# Side-chain changes in a minibinder against a DUF3168 protein

The target is a DUF3168 domain-containing protein from Sphingomonadales.

Target sequence: MTLDDFTTTIADAIKSDPEFRSMDMPFHLGIPPADQAGKPMVPCVTLDGLLCIDDKIGTWTGNLNLWGDDMSLSFIQLSQRFLRILDGTSIVQTSGFLSRPEPENAINRSLYPVRFYITA

Starting binder sequence: MENIAKRVFDIHDEGLSPKEFVERVEELLEETKEELRRSSDPEDRAQYRRDIAFLEMMISDLKEKHGL

Folding the sequences together gives this model.
Amino acid sequence: MTLDDFTTTIADAIKSDPEFRSMDMPFHLGIPPADQAGKPMVPCVTLDGLLCIDDKIGTWTGNLNLWGDDMSLSFIQLSQRFLRILDGTSIVQTSGFLSRPEPENAINRSLYPVRFYITA
Amino acid sequence: MENIAKRVFDIHDEGLSPKEFVERVEELLEETKEELRRSSDPEDRAQYRRDIAFLEMMISDLKEKHGL
Repeated sequence: MTLDDFTTTIADAIKSDPEFRSMDMPFHLGIPPADQAGKPMVPCVTLDGLLCIDDKIGTWTGNLNLWGDDMSLSFIQLSQRFLRILDGTSIVQTSGFLSRPEPENAINRSLYPVRFYITA
Repeated sequence: MENIAKRVFDIHDEGLSPKEFVERVEELLEETKEELRRSSDPEDRAQYRRDIAFLEMMISDLKEKHGL
């Protein structure tokens, strides 16, 4: 498993989910890209905070983030759905997510601490 | 059904050598293959097949990396 294989598998899992597919949910490294006016383009999924904790086995940690402009409980329901998507992949371990809203910017975020393998 | 990546992390947390880790993951692979053989639910069987593919790739990669 390379990092490209990992990110491709996550992207494919997102596209395979009927709800995330209907939203045309993009997947990016780093932070959400901005539009021409400098506004973050949401909804999206991002991967950041990458750290190799064991190079012999290829054990890594990082954060998957679900970003949106929905400040309601519907965003928490979507975040629970993404947790189930991740659990079904076999390739990533997470125990849940943290709610990180930015109401002054009308931006919502759920952060998923993850562990995974980059073995090749 | 417990997440296979979590089971692999529990093995990793034992602090094994790469060779010992691969041997333990090979045992988990055989257990997972047995669970697939016993399963009749199509969704469970699909999940076991994904789990098996992940474990096989990990074993192959680490054997190549460490000359096992």

All structures and binding effects here are computed rather than measured, and they may be mistaken.

## Trial 1: Ile4Phe and Lys65Arg

Binder Ile4, in helix 1, rests against target Ser90, while Lys65, in helix 3, hydrogen-bonds to the backbone of target Asp55. The variant ranks far lower than the starting design, which remains the baseline. Both contacts survive and Arg65 adds a salt bridge to Asp55, but binder Asn3 loses its bond to the target's Asp87 backbone. The bulkier Phe4 may disturb its neighbor, although neither change is tested alone.

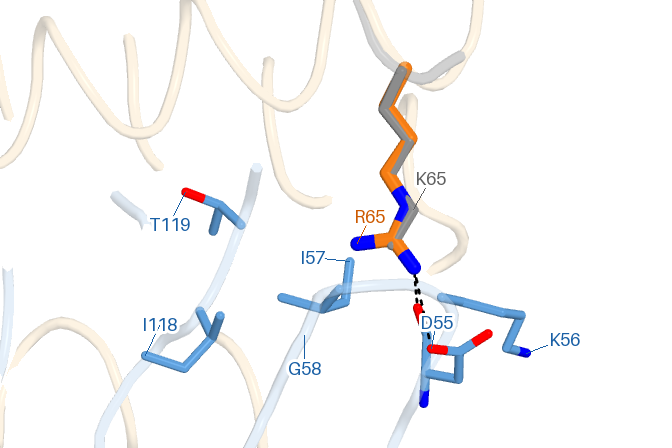
Lys65Arg near target Asp55, Lys56 and Ile57, with the old side chain gray, the new one orange and target residues blue. Each close-up shows one of several predicted models, with close polar atoms joined by dashes; the discussion ignores those that don't recur across predictions.

## Trial 2: Gln47Leu and Arg50Ser

In helix 3, binder Gln47 and Arg50 both hydrogen-bond to the backbone of target Gly88, and Gln47 also bonds to Ser90. Replacing them is predicted to weaken binding greatly, so the baseline stands. Leu47 only grazes the target, Ser50 bonds to Ser90 instead, and binder Asn3 loses a bond to target Asp87. Long polar side chains probably suit Gly88 because they can reach its backbone.

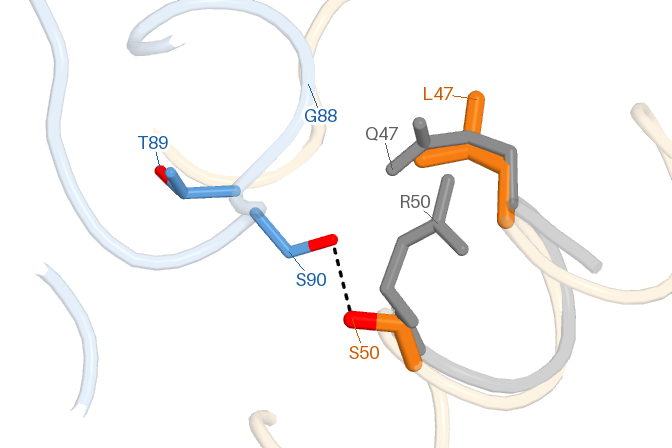
Gln47Leu and Arg50Ser beside target Gly88, Thr89 and Ser90.

## Trial 3: Phe54Ala

Binder Phe54, in helix 3, lies against target Ser90 and Ile91. Alanine comes out ahead in the prediction and enters the baseline. It touches only Ser90, so added contact cannot explain the gain. Perhaps the ring crowds this spot and a methyl group lets the helix settle.

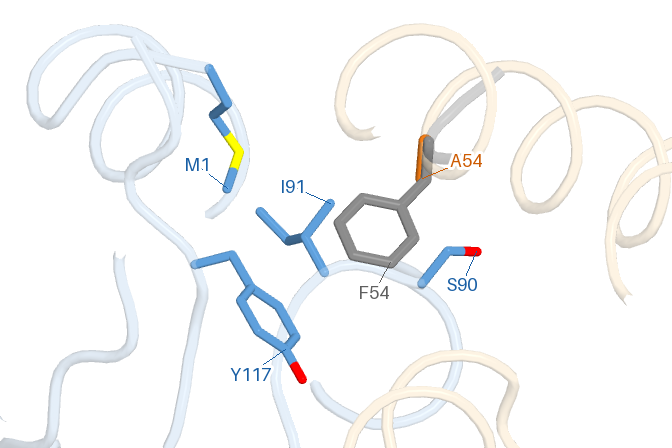
Phe54Ala with target Met1, Ser90, Ile91 and Tyr117.

## Trial 4: Leu62Ile

Binder Leu62, late in helix 3, contacts target Ile57 and Thr119. The isoleucine variant ranks about level with the baseline and is not kept. It meets the same residues, suggesting that this patch accepts either branching pattern in a nonpolar side chain of this size.

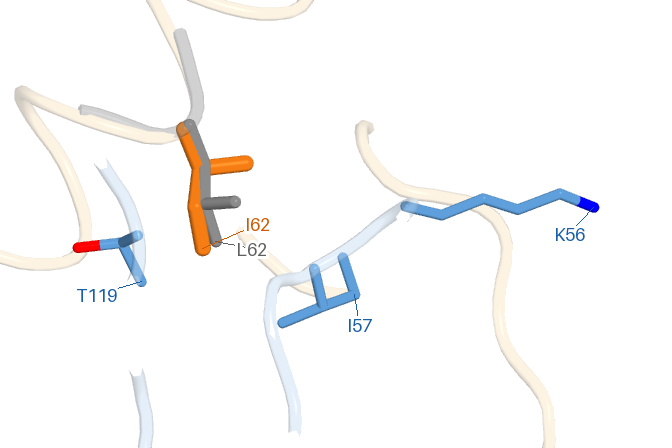
Leu62Ile with target Lys56, Ile57 and Thr119.

## Trial 5: Phe21Trp

From helix 2, binder Phe21 reaches target Ile57 and Tyr117 in the baseline. The calculation strongly disfavors tryptophan, and phenylalanine stays. Trp21 has the same partners, so the contacts leave the result unexplained. Its larger ring may fit poorly between the binder's helices.

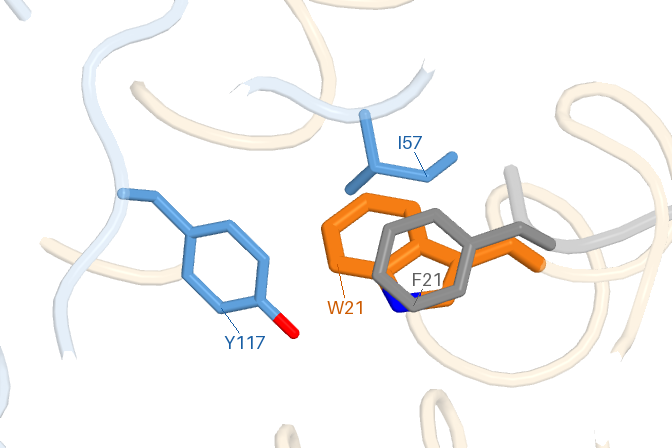
Phe21Trp beside target Ile57 and Tyr117.

## Trial 6: Arg50Asn and Leu62Val

Binder Arg50 bonds to the target's Gly88 backbone, and Leu62 sits against target Ile57 and Thr119. Together the changes are predicted to destabilize the complex, and neither is retained. Asn50 scarcely reaches Gly88 or Ser90, while Val62 keeps only Ile57. Shortening either side chain could account for the decline.

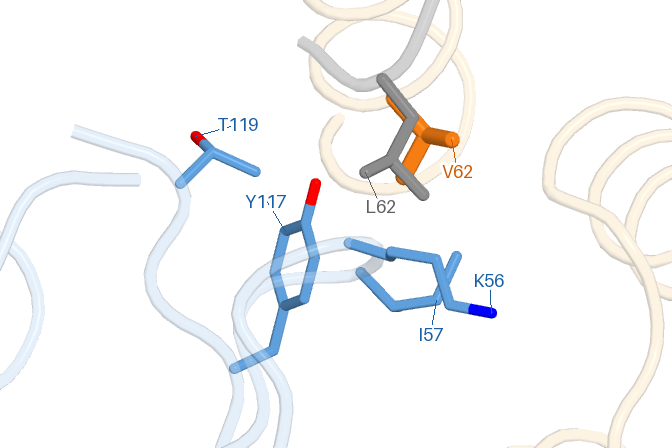
Leu62Val with target Lys56, Ile57, Tyr117 and Thr119.

## Trial 7: Ala5Ser

Binder Ala5, in helix 1, nestles against target Ile91, Val92 and Gln93. Serine ranks lower, leaving the baseline unchanged. It hydrogen-bonds to the backbone of target Ser90, Ile91 and Val92, but no longer packs against Ile91. Burying a hydroxyl means stripping away its water, a cost these bonds may not repay.

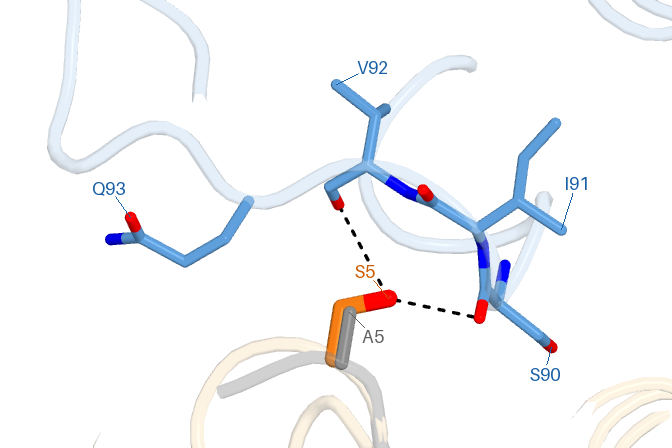
Ala5Ser beside target Ser90, Ile91, Val92 and Gln93.

## Trial 8: Gln47Glu and His66Arg

Binder Gln47 bonds to target Gly88 and Ser90. His66, near the end of helix 3, leans on target Lys56 and bonds to its backbone. This pair comes out behind in the prediction and is dropped.

Arg66 bonds to the backbone of target Asp55, Ile118 and Thr119, but Glu47 finds no stable partner. Among other shifts, binder Arg50 and Lys65 lose their bonds to the target backbone. Glutamate lacks glutamine's hydrogen-bond donor, which may matter at Gly88, though the rearrangement around Arg66 could also contribute.

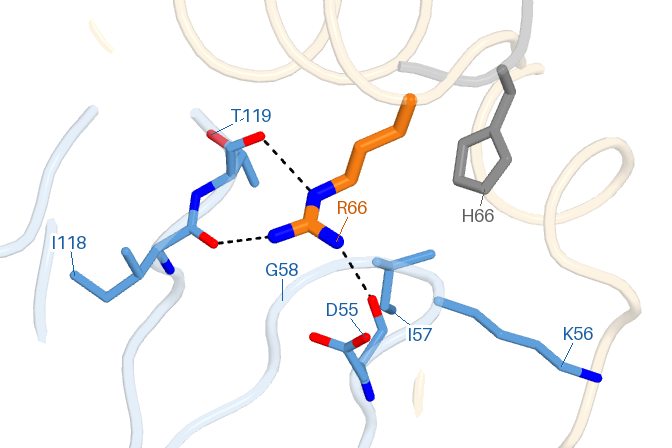
His66Arg with target Asp55, Lys56, Ile57, Ile118 and Thr119.

## Trial 9: Met1Pro and Ala54Phe

The binder's own Met1, in its opening loop, makes no lasting target contact, and Ala54 touches target Ser90. The calculation disfavors the variant, so both original residues stay. Pro1 is also out of contact, while Phe54 regains target Ile91. The result agrees with trial 3, where the ring alone is a liability, although proline may play a part.

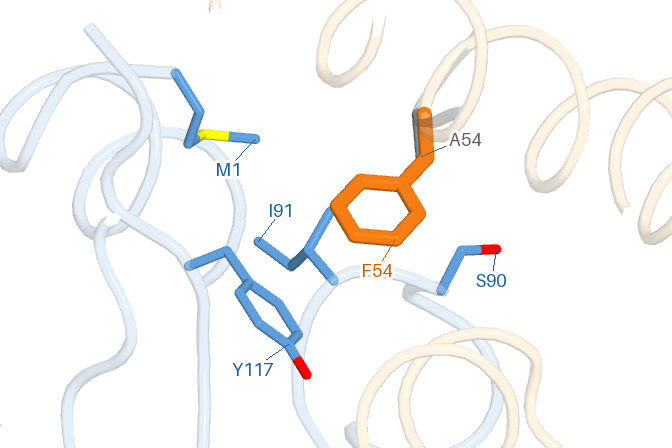
Ala54Phe with target Met1, Ser90, Ile91 and Tyr117.

## Trial 10: Ala5Met and Met58Leu

Binder Ala5 contacts target Ile91, Val92 and Gln93, and Met58, in helix 3, lies against target Tyr117. The changes are predicted to strengthen binding, and both join the baseline.

Met5 keeps alanine's partners and extends to Tyr117, which Leu58 also touches. Binder Asn3 trades a backbone bond at target Asp87 for one at Val92, while binder His12 loses its bond to target Asp54 and its contact with Ile57. Flexible, nonpolar methionine plausibly fills spare room, but Leu58 may share the credit.

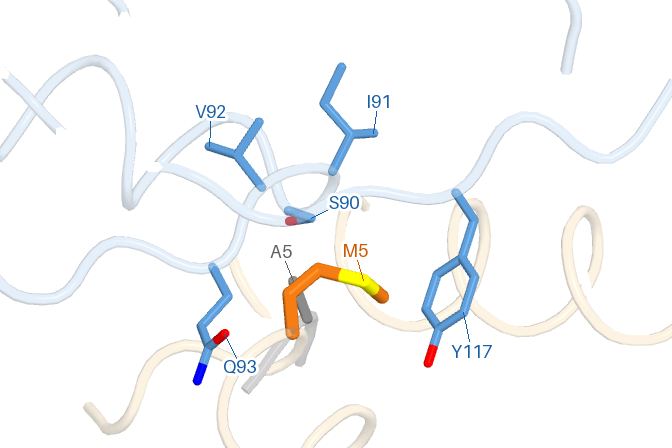
Ala5Met with target Ser90, Ile91, Val92, Gln93 and Tyr117.

## Trial 11: Phe9Tyr

Binder Phe9, in helix 1, spreads across target Thr59, Gln93, Arg115, Phe116 and Tyr117. Tyrosine ranks lower and is set aside. It retains only Arg115, although binder Lys6 and His12 pick up contacts. The added hydroxyl probably cannot be accommodated where the ring sits and forces it out of place.

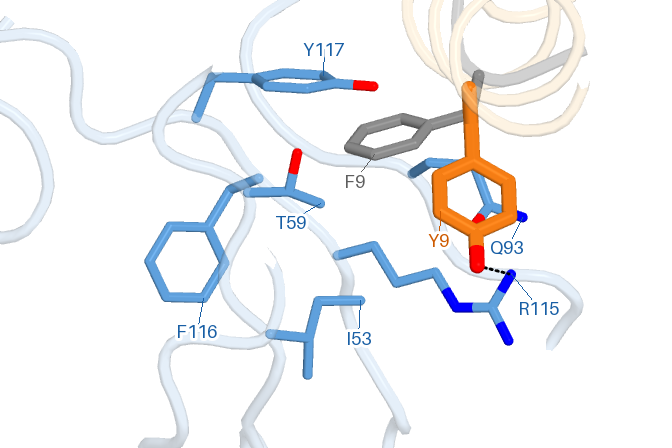
Phe9Tyr among target Thr59, Gln93, Arg115, Phe116 and Tyr117.

## Trial 12: Arg50Val and Leu62Met

Binder Arg50 supplies a bond to the target's Gly88 backbone, while Leu62 covers target Ile57 and Thr119. Weaker binding is predicted for the variant, and the baseline holds. Val50 has no side-chain donor and merely brushes the target. Met62 exchanges Thr119 for Tyr117, and binder Phe21 leaves Ile57. Losing arginine's bond is a recurring suspect, but again it is not isolated.

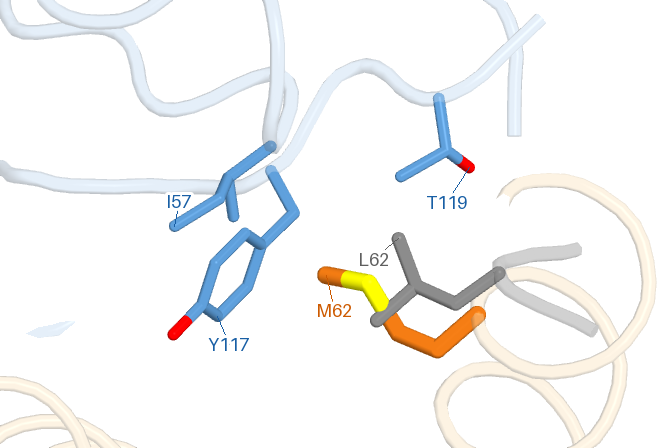
Leu62Met with target Ile57, Tyr117 and Thr119.

## Trial 13: Asp61Phe

In helix 3, binder Asp61 hydrogen-bonds to target Thr119 and to the backbone of target Met1. Phenylalanine is predicted to destabilize the complex severely, so aspartate stays. The ring touches Thr119 but can form neither bond, and binder Leu62 loses its own contact with Thr119. This site appears to need a compact polar partner.

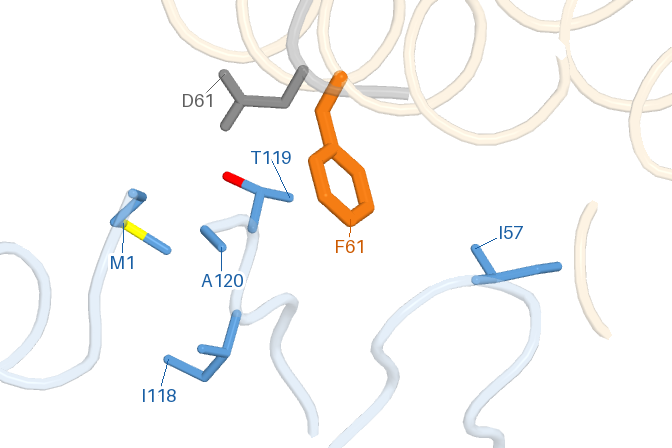
Asp61Phe with target Met1, Ile57, Ile118, Thr119 and Ala120.

## Trial 14: Met5Phe

Binder Met5 fits against target Ile91, Val92, Gln93 and Tyr117. Phenylalanine falls far behind in the prediction and is not adopted. It keeps all these partners and adds Ser90, and binder His12 gains contacts too, so lost contact is not the explanation. A rigid ring may strain a space that methionine can bend to fit.

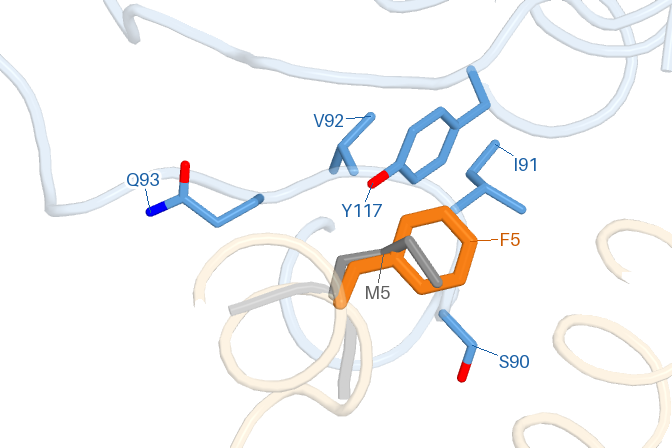
Met5Phe with target Ser90, Ile91, Val92, Gln93 and Tyr117.

## Trial 15: Met5Gly and Ala54Gly

Binder Met5 spans target Ile91 to Gln93 and Tyr117, while Ala54 meets target Ser90. The double change ranks far below the baseline and is discarded. Both glycines hardly reach the target, binder Gln47 loses its bond to Ser90, and binder Asn3 changes its bonding. Glycine removes packing surface and tends to loosen helices, either of which could matter at either position.

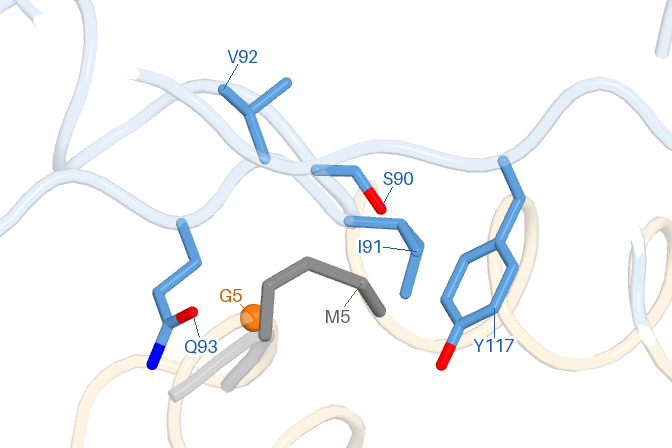
Met5Gly with target Ser90, Ile91, Val92, Gln93 and Tyr117.

## Trial 16: Arg50His and Leu62Tyr

Binder Arg50 bonds to the backbone of target Gly88, and Leu62 adjoins target Ile57 and Thr119. The calculation heavily disfavors this pair, and the baseline is retained. The variant has no reliably predicted position on the target, so its contacts cannot be read. Histidine's shorter reach and tyrosine's hydroxyl are only possible causes.

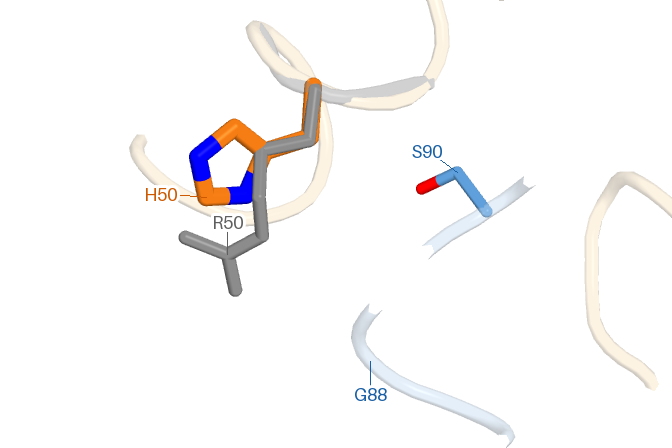
Arg50His near target Gly88 and Ser90, with the variant laid onto the baseline's pose.

## Trial 17: Pro18Val and Leu62Phe

Binder Pro18, in helix 2, touches target Lys56 in the baseline, and Leu62 contacts target Ile57 and Thr119. The pair is predicted to stabilize the complex, and both changes are carried forward.

Val18 only skims Ile57, whereas Phe62 keeps leucine's partners and adds target Tyr117. Binder His12 now bonds to Tyr117, and Lys65 gains a bond to the target's Lys56 backbone as His66 loses one. Binder Phe21 leaves Ile57. Broader nonpolar coverage by Phe62 is a plausible reason for the gain, but Val18 may also contribute.

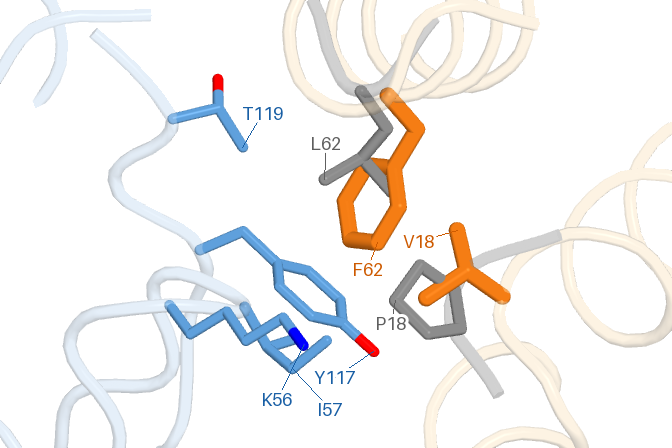
Leu62Phe and Pro18Val with target Lys56, Ile57, Tyr117 and Thr119.

## Trial 18: Met57Leu

Binder Met57, in helix 3, rests on target Met1. Leucine leaves the predicted binding essentially unchanged, and the baseline keeps methionine. Leu57 makes the same contact, so either nonpolar side chain seems adequate.

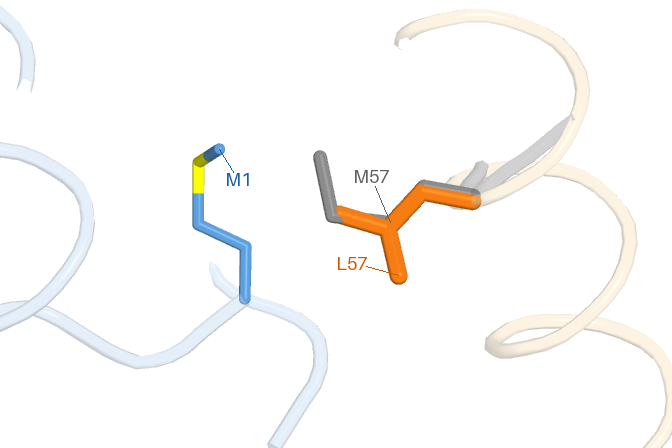
Met57Leu beside target Met1.

## The resulting design

The best design is the baseline from trial 17, carrying Ala5Met, Pro18Val, Phe54Ala, Met58Leu and Leu62Phe. It ranks far higher than the starting design, and its interface is predicted with confidence.

Final binder sequence: MENIMKRVFDIHDEGLSVKEFVERVEELLEETKEELRRSSDPEDRAQYRRDIAALEMLISDFKEKHGL

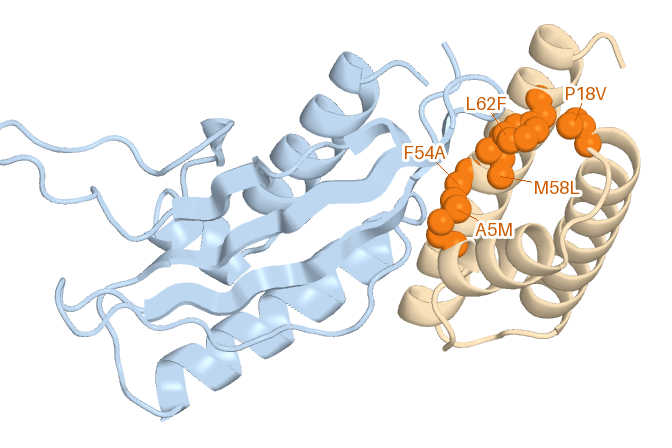
The final complex, with the target pale blue, the binder pale orange and side chains that differ from the start as orange spheres.

## What the predictions favor at this target

The predictions favor nonpolar side chains from binder helices 1 and 3 gathered around target Tyr117. These include flexible methionine at position 5, against target Ile91 to Gln93, and phenylalanine at 9, across the strand from Arg115 to Tyr117. Leucine at 58 and phenylalanine at 62 complete the patch, with the latter also covering target Ile57 and Thr119. The evidence for Met5, Leu58 and Phe62 comes partly or wholly from paired changes.

Around this patch, the favored designs keep polar partners for the target's exposed backbone and hydroxyls. Binder Asp61, bonded to target Met1 and Thr119, has the clearest support. Gln47 and Arg50 serve target Gly88, and every variant replacing either ranks lower, though always with a second change present. Position 54 does better with alanine than with phenylalanine beside target Ser90, while position 57 accepts methionine or leucine.

The calculation disfavors added hydroxyls at binder positions 5 and 9, phenylalanine at 5, 54 or 61, tryptophan at 21, and glycines at 5 and 54 together. Extra contacts alone are a poor guide, since several variants gain them and still rank lower. The predictions appear to reward side chains that fit the available space while preserving the surrounding hydrogen bonds.